# Substitutions in an antibody Fv against an Asp23/Gls24 family protein

A methionine, with its flexible, sulfur-containing side chain, lies near the end of a helix in this target, an Asp23/Gls24 family envelope stress response protein from Lachnospiraceae. The binder was an antibody Fv, with residues numbered sequentially along each chain. All structures and changes in binding described here were predicted, and none was measured.

Target sequence: MAENTFTVEEGVTVTDEVMAAIAGLAASDVEGISYIGNGLTRENISHAGASKLSKGIHIIREEDGSITVRLAVVLKYGYEVPKVCHEIQEKVKTNVTNMTGIQVKEVDIRIASVEVNSTGEQA

Starting Fv: VH: EVQLLESGGGLVQPGGSLRLSCAASGFTFSDYRMSWVRQAPGKGLEWVSAISGDGGSTYYADSVKGRFTISRDNSKNTLYLQMNSLRAEDTAVYYCAKGTKNFGFPLFWGQGTLVTVSS VL: DIVMTQSPDSLAVSLGERATINCKSSQSVYSSSKGISLLAWYQQKPGQPPKLLIYWTFARASGVPDRFSGSGSGTDFTLTISSLQAEDVAVYYCQQYGSNPVTFGQGTKVEIK

Here is the predicted structure of the unmutated complex.
């Protein structure tokens, strides 16, 4: 079955796998993210296959040629959740469009968990 | 389809000059950064020069700076490399390469033209 | 200048087997503004110009078979051919484009064993 691709410019196409990796790298750059899905981090996303990427990052094609990105994230303790989520949404929209030219209609974030504070005696 | 055809190579004595041309077709030439990359016989690839789509910015490797001049004529869809004060170490196949609009790497390459600098 | 060092210099692999080529950069080619390492791989067959295989460390160029994959981070990068075919006999180059001047590795020759 043919893989889904986006034509970025003549001679350059991007698969859903590459699009998911770009979105994941952008999200992972935001302070307050621990990891995406089942352990995707900035350091390992380029090694991840489609199976592992799809557990935390889903690319939805819109009729007008834009995309919606759905992210499942685990956040670090001690960050303001709405602020972190807003930063993730803006970073993903900006980076995906800057690198590919594809418009991002929406970035939907599901917070799978927030890490607990393991050093509670720190003031 | 993208096509790039280099010409102007040949045999020249040290200190001489050559002008390379690259005829481009199959894309909107003025939209793209263009580059020259060379390969000495039996050796690897070496970037030489690049020019922006509108011709406003040019870049050179230190090994050729001051001796080579990149230019383009967007009305003729042609890239040029003027090579002066040629040296034996400039002997190579010279490739014309089309970049991308938005990224920074050579995407399509021509067939190359051989420049031999020898007494 | 960023020095790109490939290993091995040559590689003989049986048809249908995995070929692995490593590339190390003398300093990071990661772009913080783009969130990605700016590294490309090229294939050059005898008598032909180079052909782009991989950009952005892992993205396959148009028309490149899925047996080619790229990975890596920091200063260590890998091109993998999962099942070597006869037409894959070539010299492979890595290239950084994160810092001027852009620089290429010395090349890795891949042959059928």
């Amino acid at each position: 079955m043919a893989e889904n691709t986006f034509t970025v410019e003549e001679g350059v196409t991007v698969t859903d796998e590459v699009m998911a990796a770009i979105a994941g790298l952008a999200a992972s750059d935001v302070e307050g993210i621990s990891y995406i899905g089942n352990g995707l981090t900035r350091e390992n996303i380029s090694h991840a296959g489609a199976s592992k990427l799809s557990k935390g990052i889903h690319i939805i094609r819109e009729e007008d040629g834009s995309i919606t990105v759905r992210l499942a994230v685990v956040l670090k303790y001690g960050y303001e959740v709405p602020k972190v989520c807003h930063e993730i949404q803006e970073k993903v929209k900006t980076n995906v469009t800057n690198m590919t030219g594809i418009q991002v209609k929406e970035v939907d974030i599901r917070i799978a968990s927030v890490e607990v504070n393991s050093t509670g005696e720190q003031a | 389809e993208v096509q790039l055809l280099e010409s102007g190579g040949g045999l020249v004595q040290p200190g001489g000059s050559l002008r390379l041309s690259c005829a481009a077709s199959g894309f909107t030439f003025s939209d793209y950064r263009m580059s020259w990359v060379r390969q000495a016989p039996g050796k690897g690839l070496e970037w030489v020069s690049a020019i922006s789509g509108d011709g406003g910015s040019t870049y050179y490797a230190d090994s050729v700076k001051g001796r080579f001049t990149i230019s383009r004529d967007n009305s003729k869809n042609t890239l040029y490399l003027q090579m002066n004060s040629l040296r034996a170490e400039d002997t190579a196949v010279y490739y014309c390469a089309k970049g991308t609009k938005n990224f920074g790497f050579p995407l399509f390459w021509g067939q190359g033209t051989l420049v031999t600098v020898s007494s | 200048d960023i020095v790109m060092t490939q290993s091995p210099d040559s590689l003989a692999v049986s048809l249908g087997e995995r070929a692995t080529i490593n590339c190390k950069s003398s300093q990071s080619v990661y772009s913080s503004s783009k969130g990605i390492s700016l590294l490309a791989w090229y294939q050059q067959k005898p008598g032909q110009p180079p052909k782009l295989l991989i950009y952005w460390t892992f993205a396959r160029a148009s028309g490149v078979p899925d047996r080619f994959s790229g990975s890596g981070s920091g200063t260590d990068f890998t091109l993998t051919i999962s099942s070597l075919q006869a037409e894959d006999v070539a010299v492979y180059y890595c290239q950084q484009y994160g810092s001027n001047p852009v620089t290429f590795g010395q090349g890795t020759k891949v042959e059928i064993k």

The starting Fv could not be placed on the target with confidence. Each mutant was compared with the parent sequence, meaning the best design up to that point.

## Light-chain K34R and S99T

The mutant combining light-chain K34R in CDR-L1 and S99T in CDR-L3 scored about level with the parent sequence. Both substitutions were conservative, keeping a positive charge and a hydroxyl respectively. The binding mode remained uncertain, and neither was kept.

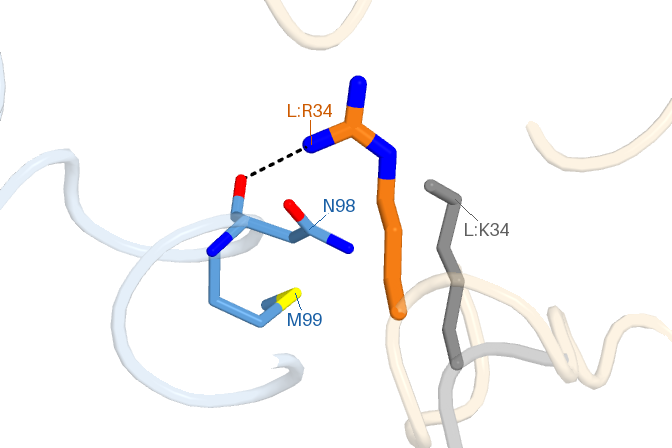
Light-chain K34R is shown with target N98 and M99, the old side chain in gray, the new one in orange and target residues in blue. These views use one predicted model apiece and draw its polar contacts as dashes; the text counts only contacts that most of the models share.

## Heavy-chain N102W with light-chain S33G and I36G

Heavy-chain N102W, together with light-chain S33G and I36G, was predicted to diminish binding. CDR-H3 gained a large aromatic ring while CDR-L1 lost side chains, but no reliable pose emerged to explain the decline. The mutant was discarded.

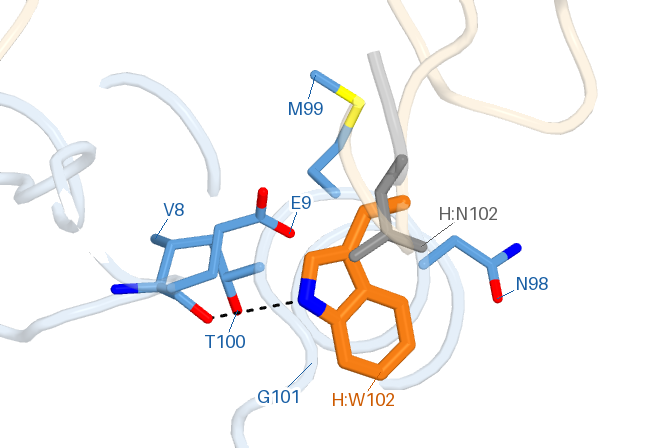
Heavy-chain N102W is shown with target V8, E9, M99 and T100.

## Heavy-chain T100P, K101E and N102E

Heavy-chain T100P, K101E and N102E together scored below the parent sequence and were dropped. They made CDR-H3 more constrained and more acidic, though with the placement still uncertain, no contact could account for the result.

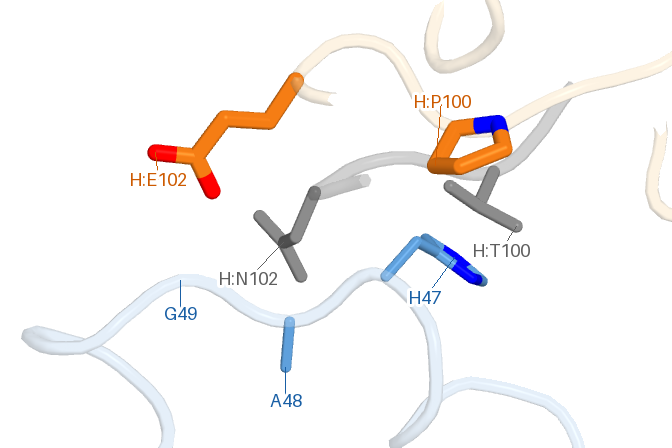
Heavy-chain T100P and N102E are shown with target H47, A48 and G49, the old binder overlaid on the new pose.

## Light-chain W56M

Light-chain W56M was predicted to weaken binding. It exchanged a broad, rigid ring in CDR-L2 for a flexible chain. Neither version docked convincingly, so the cause was unclear, and the tryptophan stayed.

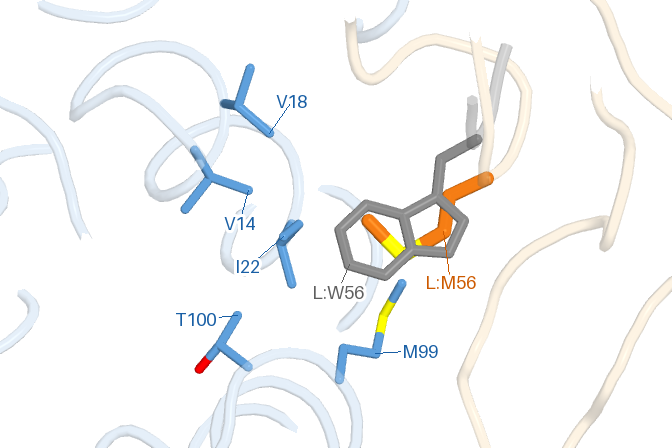
Light-chain W56M is shown with target V14, V18, I22, M99 and T100.

## Heavy-chain F103I with light-chain Y30T and I36R

A mutant carrying heavy-chain F103I with light-chain Y30T and I36R scored below the parent sequence. It removed aromatic rings from CDR-H3 and CDR-L1 and added a charge to the latter. Again there was no trustworthy interface to interpret, and the substitutions were set aside.

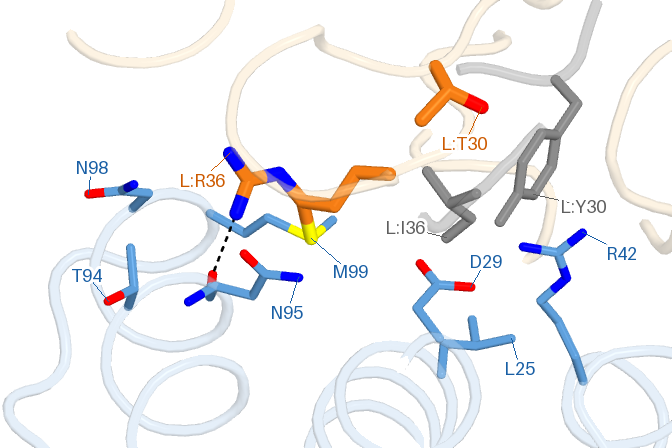
Light-chain I36R and Y30T are shown with target L25, D29, R42, N95 and M99.

## Light-chain Y55F

Light-chain Y55F was predicted to boost binding greatly. The Fv now took up a confident pose, with F55, a framework residue bordering CDR-L2, resting against the target's strand residues V12 and V14. Phenylalanine differs from tyrosine only in lacking a hydroxyl. That group is costly to bury without a hydrogen-bonding partner, so its removal probably let the ring settle against the valines. This mutant became the parent sequence.

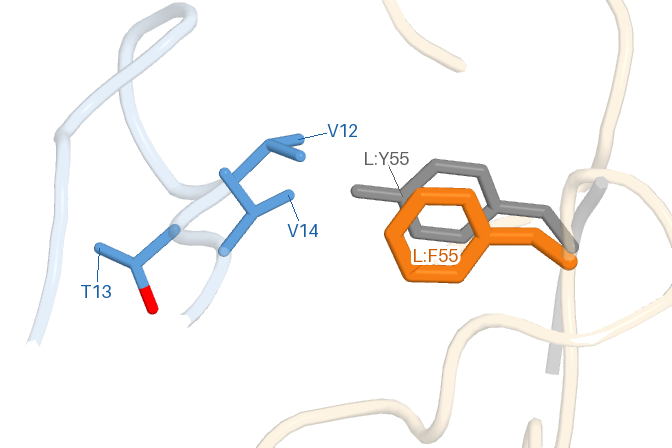
Light-chain Y55F is shown with target V12, T13 and V14.

## Heavy-chain F103D with light-chain F58G

Pairing heavy-chain F103D with light-chain F58G was predicted to destabilize the complex severely. Heavy-chain F103 in CDR-H3 had lain against target E9, while light-chain F58 in CDR-L2 had covered target V18, A21, L25 and S46. In the mutant, the pose was no longer reliable. An aspartate might have repelled E9, and glycine could not cover a hydrophobic helix face, but the two effects were not separable here. Both phenylalanines were retained.

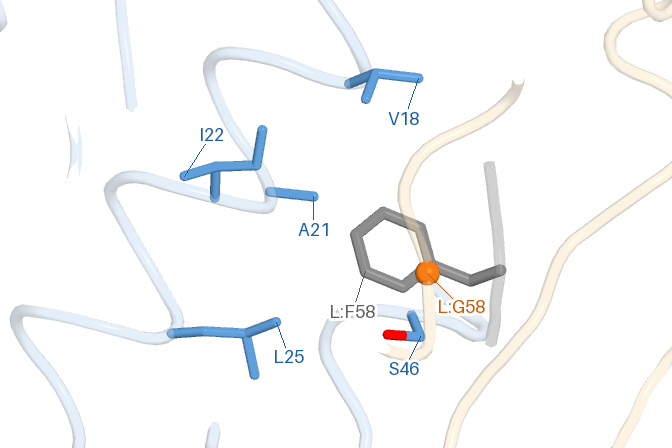
Light-chain F58G is shown with target V18, A21, I22, L25 and S46.

## Light-chain A59F and S62R

With light-chain A59F and S62R, the mutant scored far below the parent sequence. In CDR-L2, A59 had fitted against target V18, and S62 had only grazed target T13. Both replacements were much larger, and the defined pose disappeared. Crowding near V18 was a plausible cause, although either substitution could have been responsible. Neither was kept.

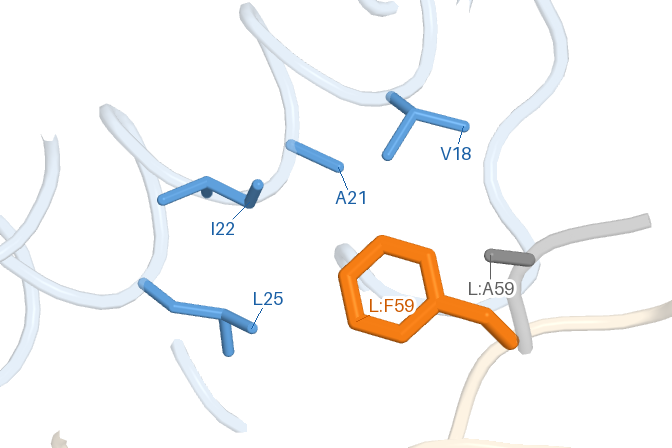
Light-chain A59F is shown with target V18, A21, I22 and L25.

## Light-chain F58T

Light-chain F58T alone was predicted to diminish binding sharply. Without the ring that spanned target V18, A21, L25 and S46, the Fv again lacked a dependable placement. Threonine was probably too short and polar to cover this surface, a reading that also fitted the earlier glycine mutant. F58 remained.

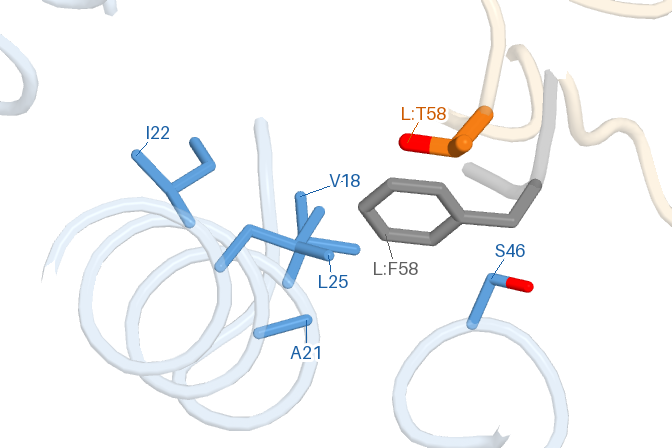
Light-chain F58T is shown with target V18, A21, I22, L25 and S46.

## Light-chain G35S and I36G

Light-chain G35S and I36G, neighbors in CDR-L1, were together predicted to stabilize the complex. G35 had only brushed target N95, whereas serine pressed against N95 and N98 and hydrogen-bonded to N98. Replacing I36 gave up most of its contact with target M99, and light-chain K34 lost both its packing on M99 and its hydrogen bond to the N98 backbone.

Elsewhere, light-chain W56 reached target T100, F58 reached I22, and S69 formed a hydrogen bond to H47. The new polar contacts and broader aromatic packing may have outweighed the losses. Both substitutions were carried forward.

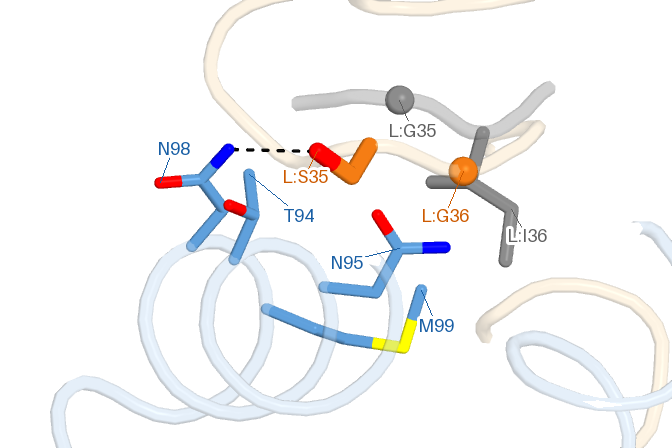
Light-chain G35S and I36G are shown with target N95, N98 and M99, the old binder overlaid on the new pose.

## Heavy-chain N102R with light-chain G36V

Adding heavy-chain N102R and light-chain G36V gave a mutant that scored above the parent sequence. In CDR-H3, R102 kept the backbone hydrogen bond to target E9 and also lay against M99 and T100. V36 restored nonpolar contact with M99 from CDR-L1.

The pose shifted as well. Light-chain Y30 gained a hydrogen bond to target D29, and S32 and S33 made backbone hydrogen bonds to K91 and N95. Heavy-chain T28 lost its hydrogen bonds to target E10, but heavy-chain D31 was relieved of a close approach to that like charge. Better enclosure of M99 may have helped, though neither substitution could be credited alone. Both were adopted.

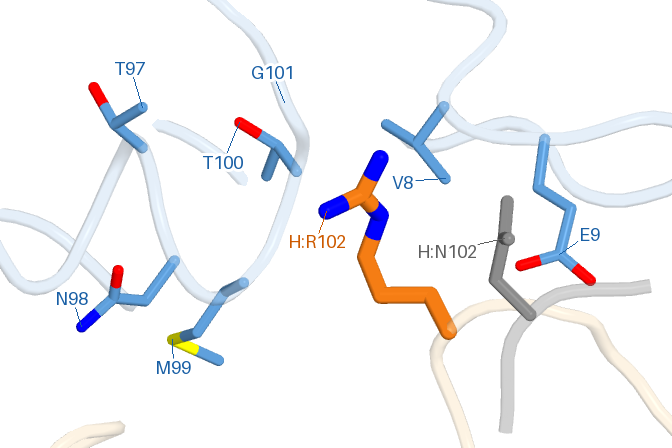
Heavy-chain N102R is shown with target E9, N98, M99 and T100.

## Heavy-chain Y32R with light-chain Y30K and K34R

Heavy-chain Y32R, combined with light-chain Y30K and K34R, was predicted to boost binding. In CDR-H1, a hydrogen bond to target E10 became a salt bridge, a natural pairing for arginine. Light-chain R34 lay against M99, as the lysine had. Light-chain K30 looked less favorable, since it gave up the tyrosine's hydrogen bond to target D29 and sat near the positively charged R42.

Heavy-chain F103 lost target V8 and gained M99, while heavy-chain R102 lost its contacts with E9 and T100. Light-chain V36 reached I22, and S35 gained a backbone hydrogen bond to N95. The salt bridge was a plausible contributor but was not tested alone. All three substitutions entered the parent sequence.

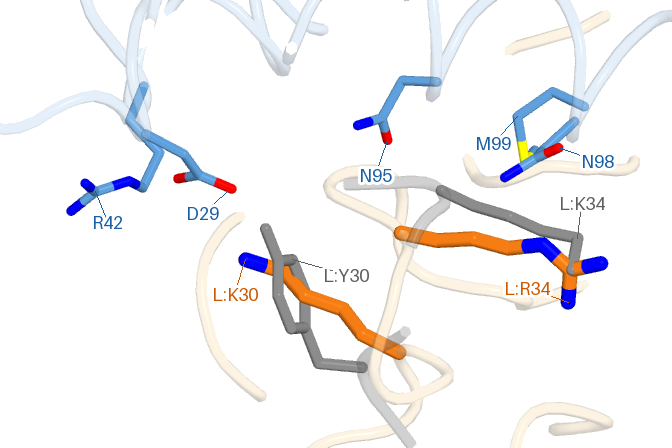
Light-chain K34R and Y30K are shown with target D29, R42, N95 and M99.

## Light-chain S35R

Light-chain S35R was predicted to destabilize the complex greatly. By this stage, S35 sat against target L25 and A26 and hydrogen-bonded to D29, in addition to its backbone bond to N95. Arginine merely leaned on D29, forming no salt bridge despite the opposite charge. Light-chain V36, L38 and W56 lost contact with target I22, M99 and V8 respectively, although heavy-chain R102 regained its backbone bond to E9. The long side chain apparently did not fit, and serine was retained.

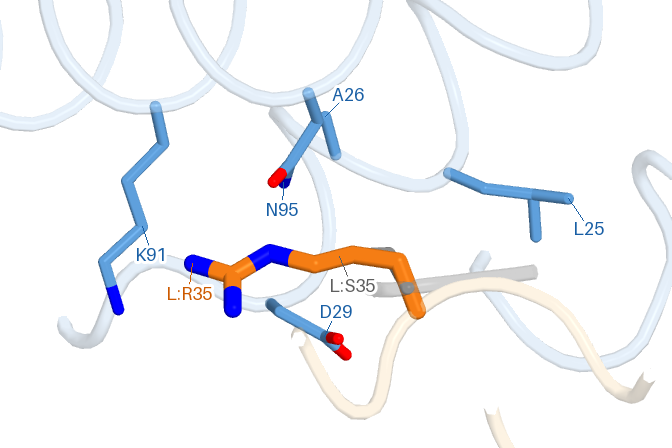
Light-chain S35R is shown with target L25, A26, D29, K91 and N95.

## Light-chain S35G

The light-chain S35G mutant scored far below the parent sequence and was rejected. Glycine made only glancing contact with target L25, D29 and N95, and the serine's hydrogen bonds vanished. Light-chain V36, L38 and F58 lost I22, M99 and V18 respectively, while heavy-chain R102 again recovered its bond to E9. Taken with the arginine result, this suggested that the position needed a side chain both small and able to hydrogen-bond.

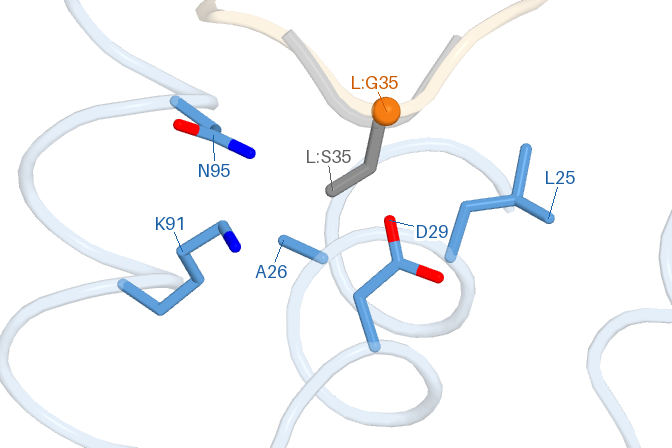
Light-chain S35G is shown with target L25, A26, D29, K91 and N95.

## Light-chain W56F

Light-chain W56F left predicted binding about unchanged. Tryptophan had touched target V8, V14, V18, I22, M99 and T100, whereas phenylalanine kept only I22 and M99. The lost contacts did not explain so even a result. An aromatic ring over I22 and M99 may have been sufficient, consistent with the poorer showing of methionine, although that mutant was made before a reliable pose existed. W56 was kept.

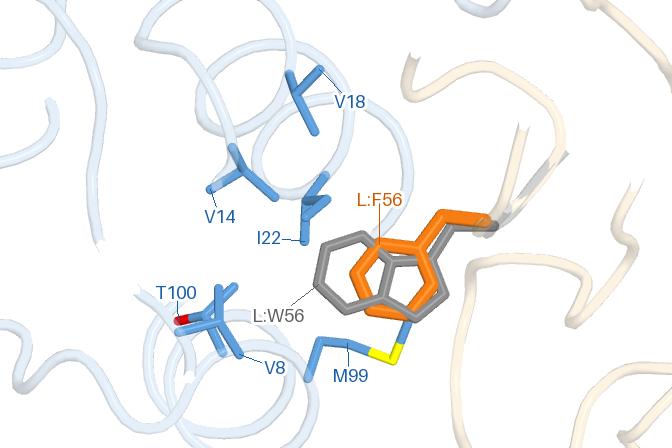
Light-chain W56F is shown with target V8, V14, V18, I22, M99 and T100.

## The resulting Fv

The best design carried heavy-chain Y32R and N102R with light-chain Y30K, K34R, G35S, I36V and Y55F. It scored far above the starting Fv and had a confidently predicted interface.

Final Fv: VH: EVQLLESGGGLVQPGGSLRLSCAASGFTFSDRRMSWVRQAPGKGLEWVSAISGDGGSTYYADSVKGRFTISRDNSKNTLYLQMNSLRAEDTAVYYCAKGTKRFGFPLFWGQGTLVTVSS VL: DIVMTQSPDSLAVSLGERATINCKSSQSVKSSSRSVSLLAWYQQKPGQPPKLLIFWTFARASGVPDRFSGSGSGTDFTLTISSLQAEDVAVYYCQQYGSNPVTFGQGTKVEIK

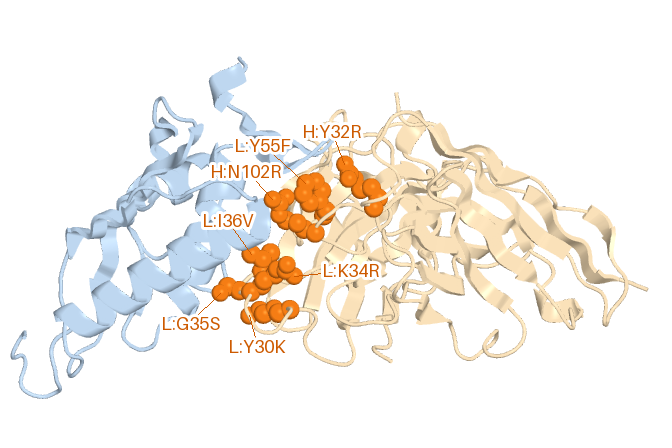
The whole final complex is shown with the target in pale blue, the binder in pale orange and side chains that differ from the start as orange spheres.

## What the predictions favored

The predictions favored aromatic light-chain residues over the target's hydrophobic surface: phenylalanine at 55 against V12 and V14, tryptophan or phenylalanine at 56 against I22 and M99, and phenylalanine at 58 across V18, A21, I22 and L25. Target M99 was further surrounded by light-chain R34, V36 and L38 and heavy-chain F103.

At the polar margins, they favored serine at light-chain 35, bonded to target D29 and N95. With less certainty, they supported arginine at heavy-chain 32 opposite E10 and a small residue at light-chain 59 beside V18.

The light-chain choices to avoid were a hydroxyl on the ring at 55, a small side chain at 58, and either arginine or glycine at 35. The largest predicted gain came from removing one hydroxyl where the binder met a pair of valines.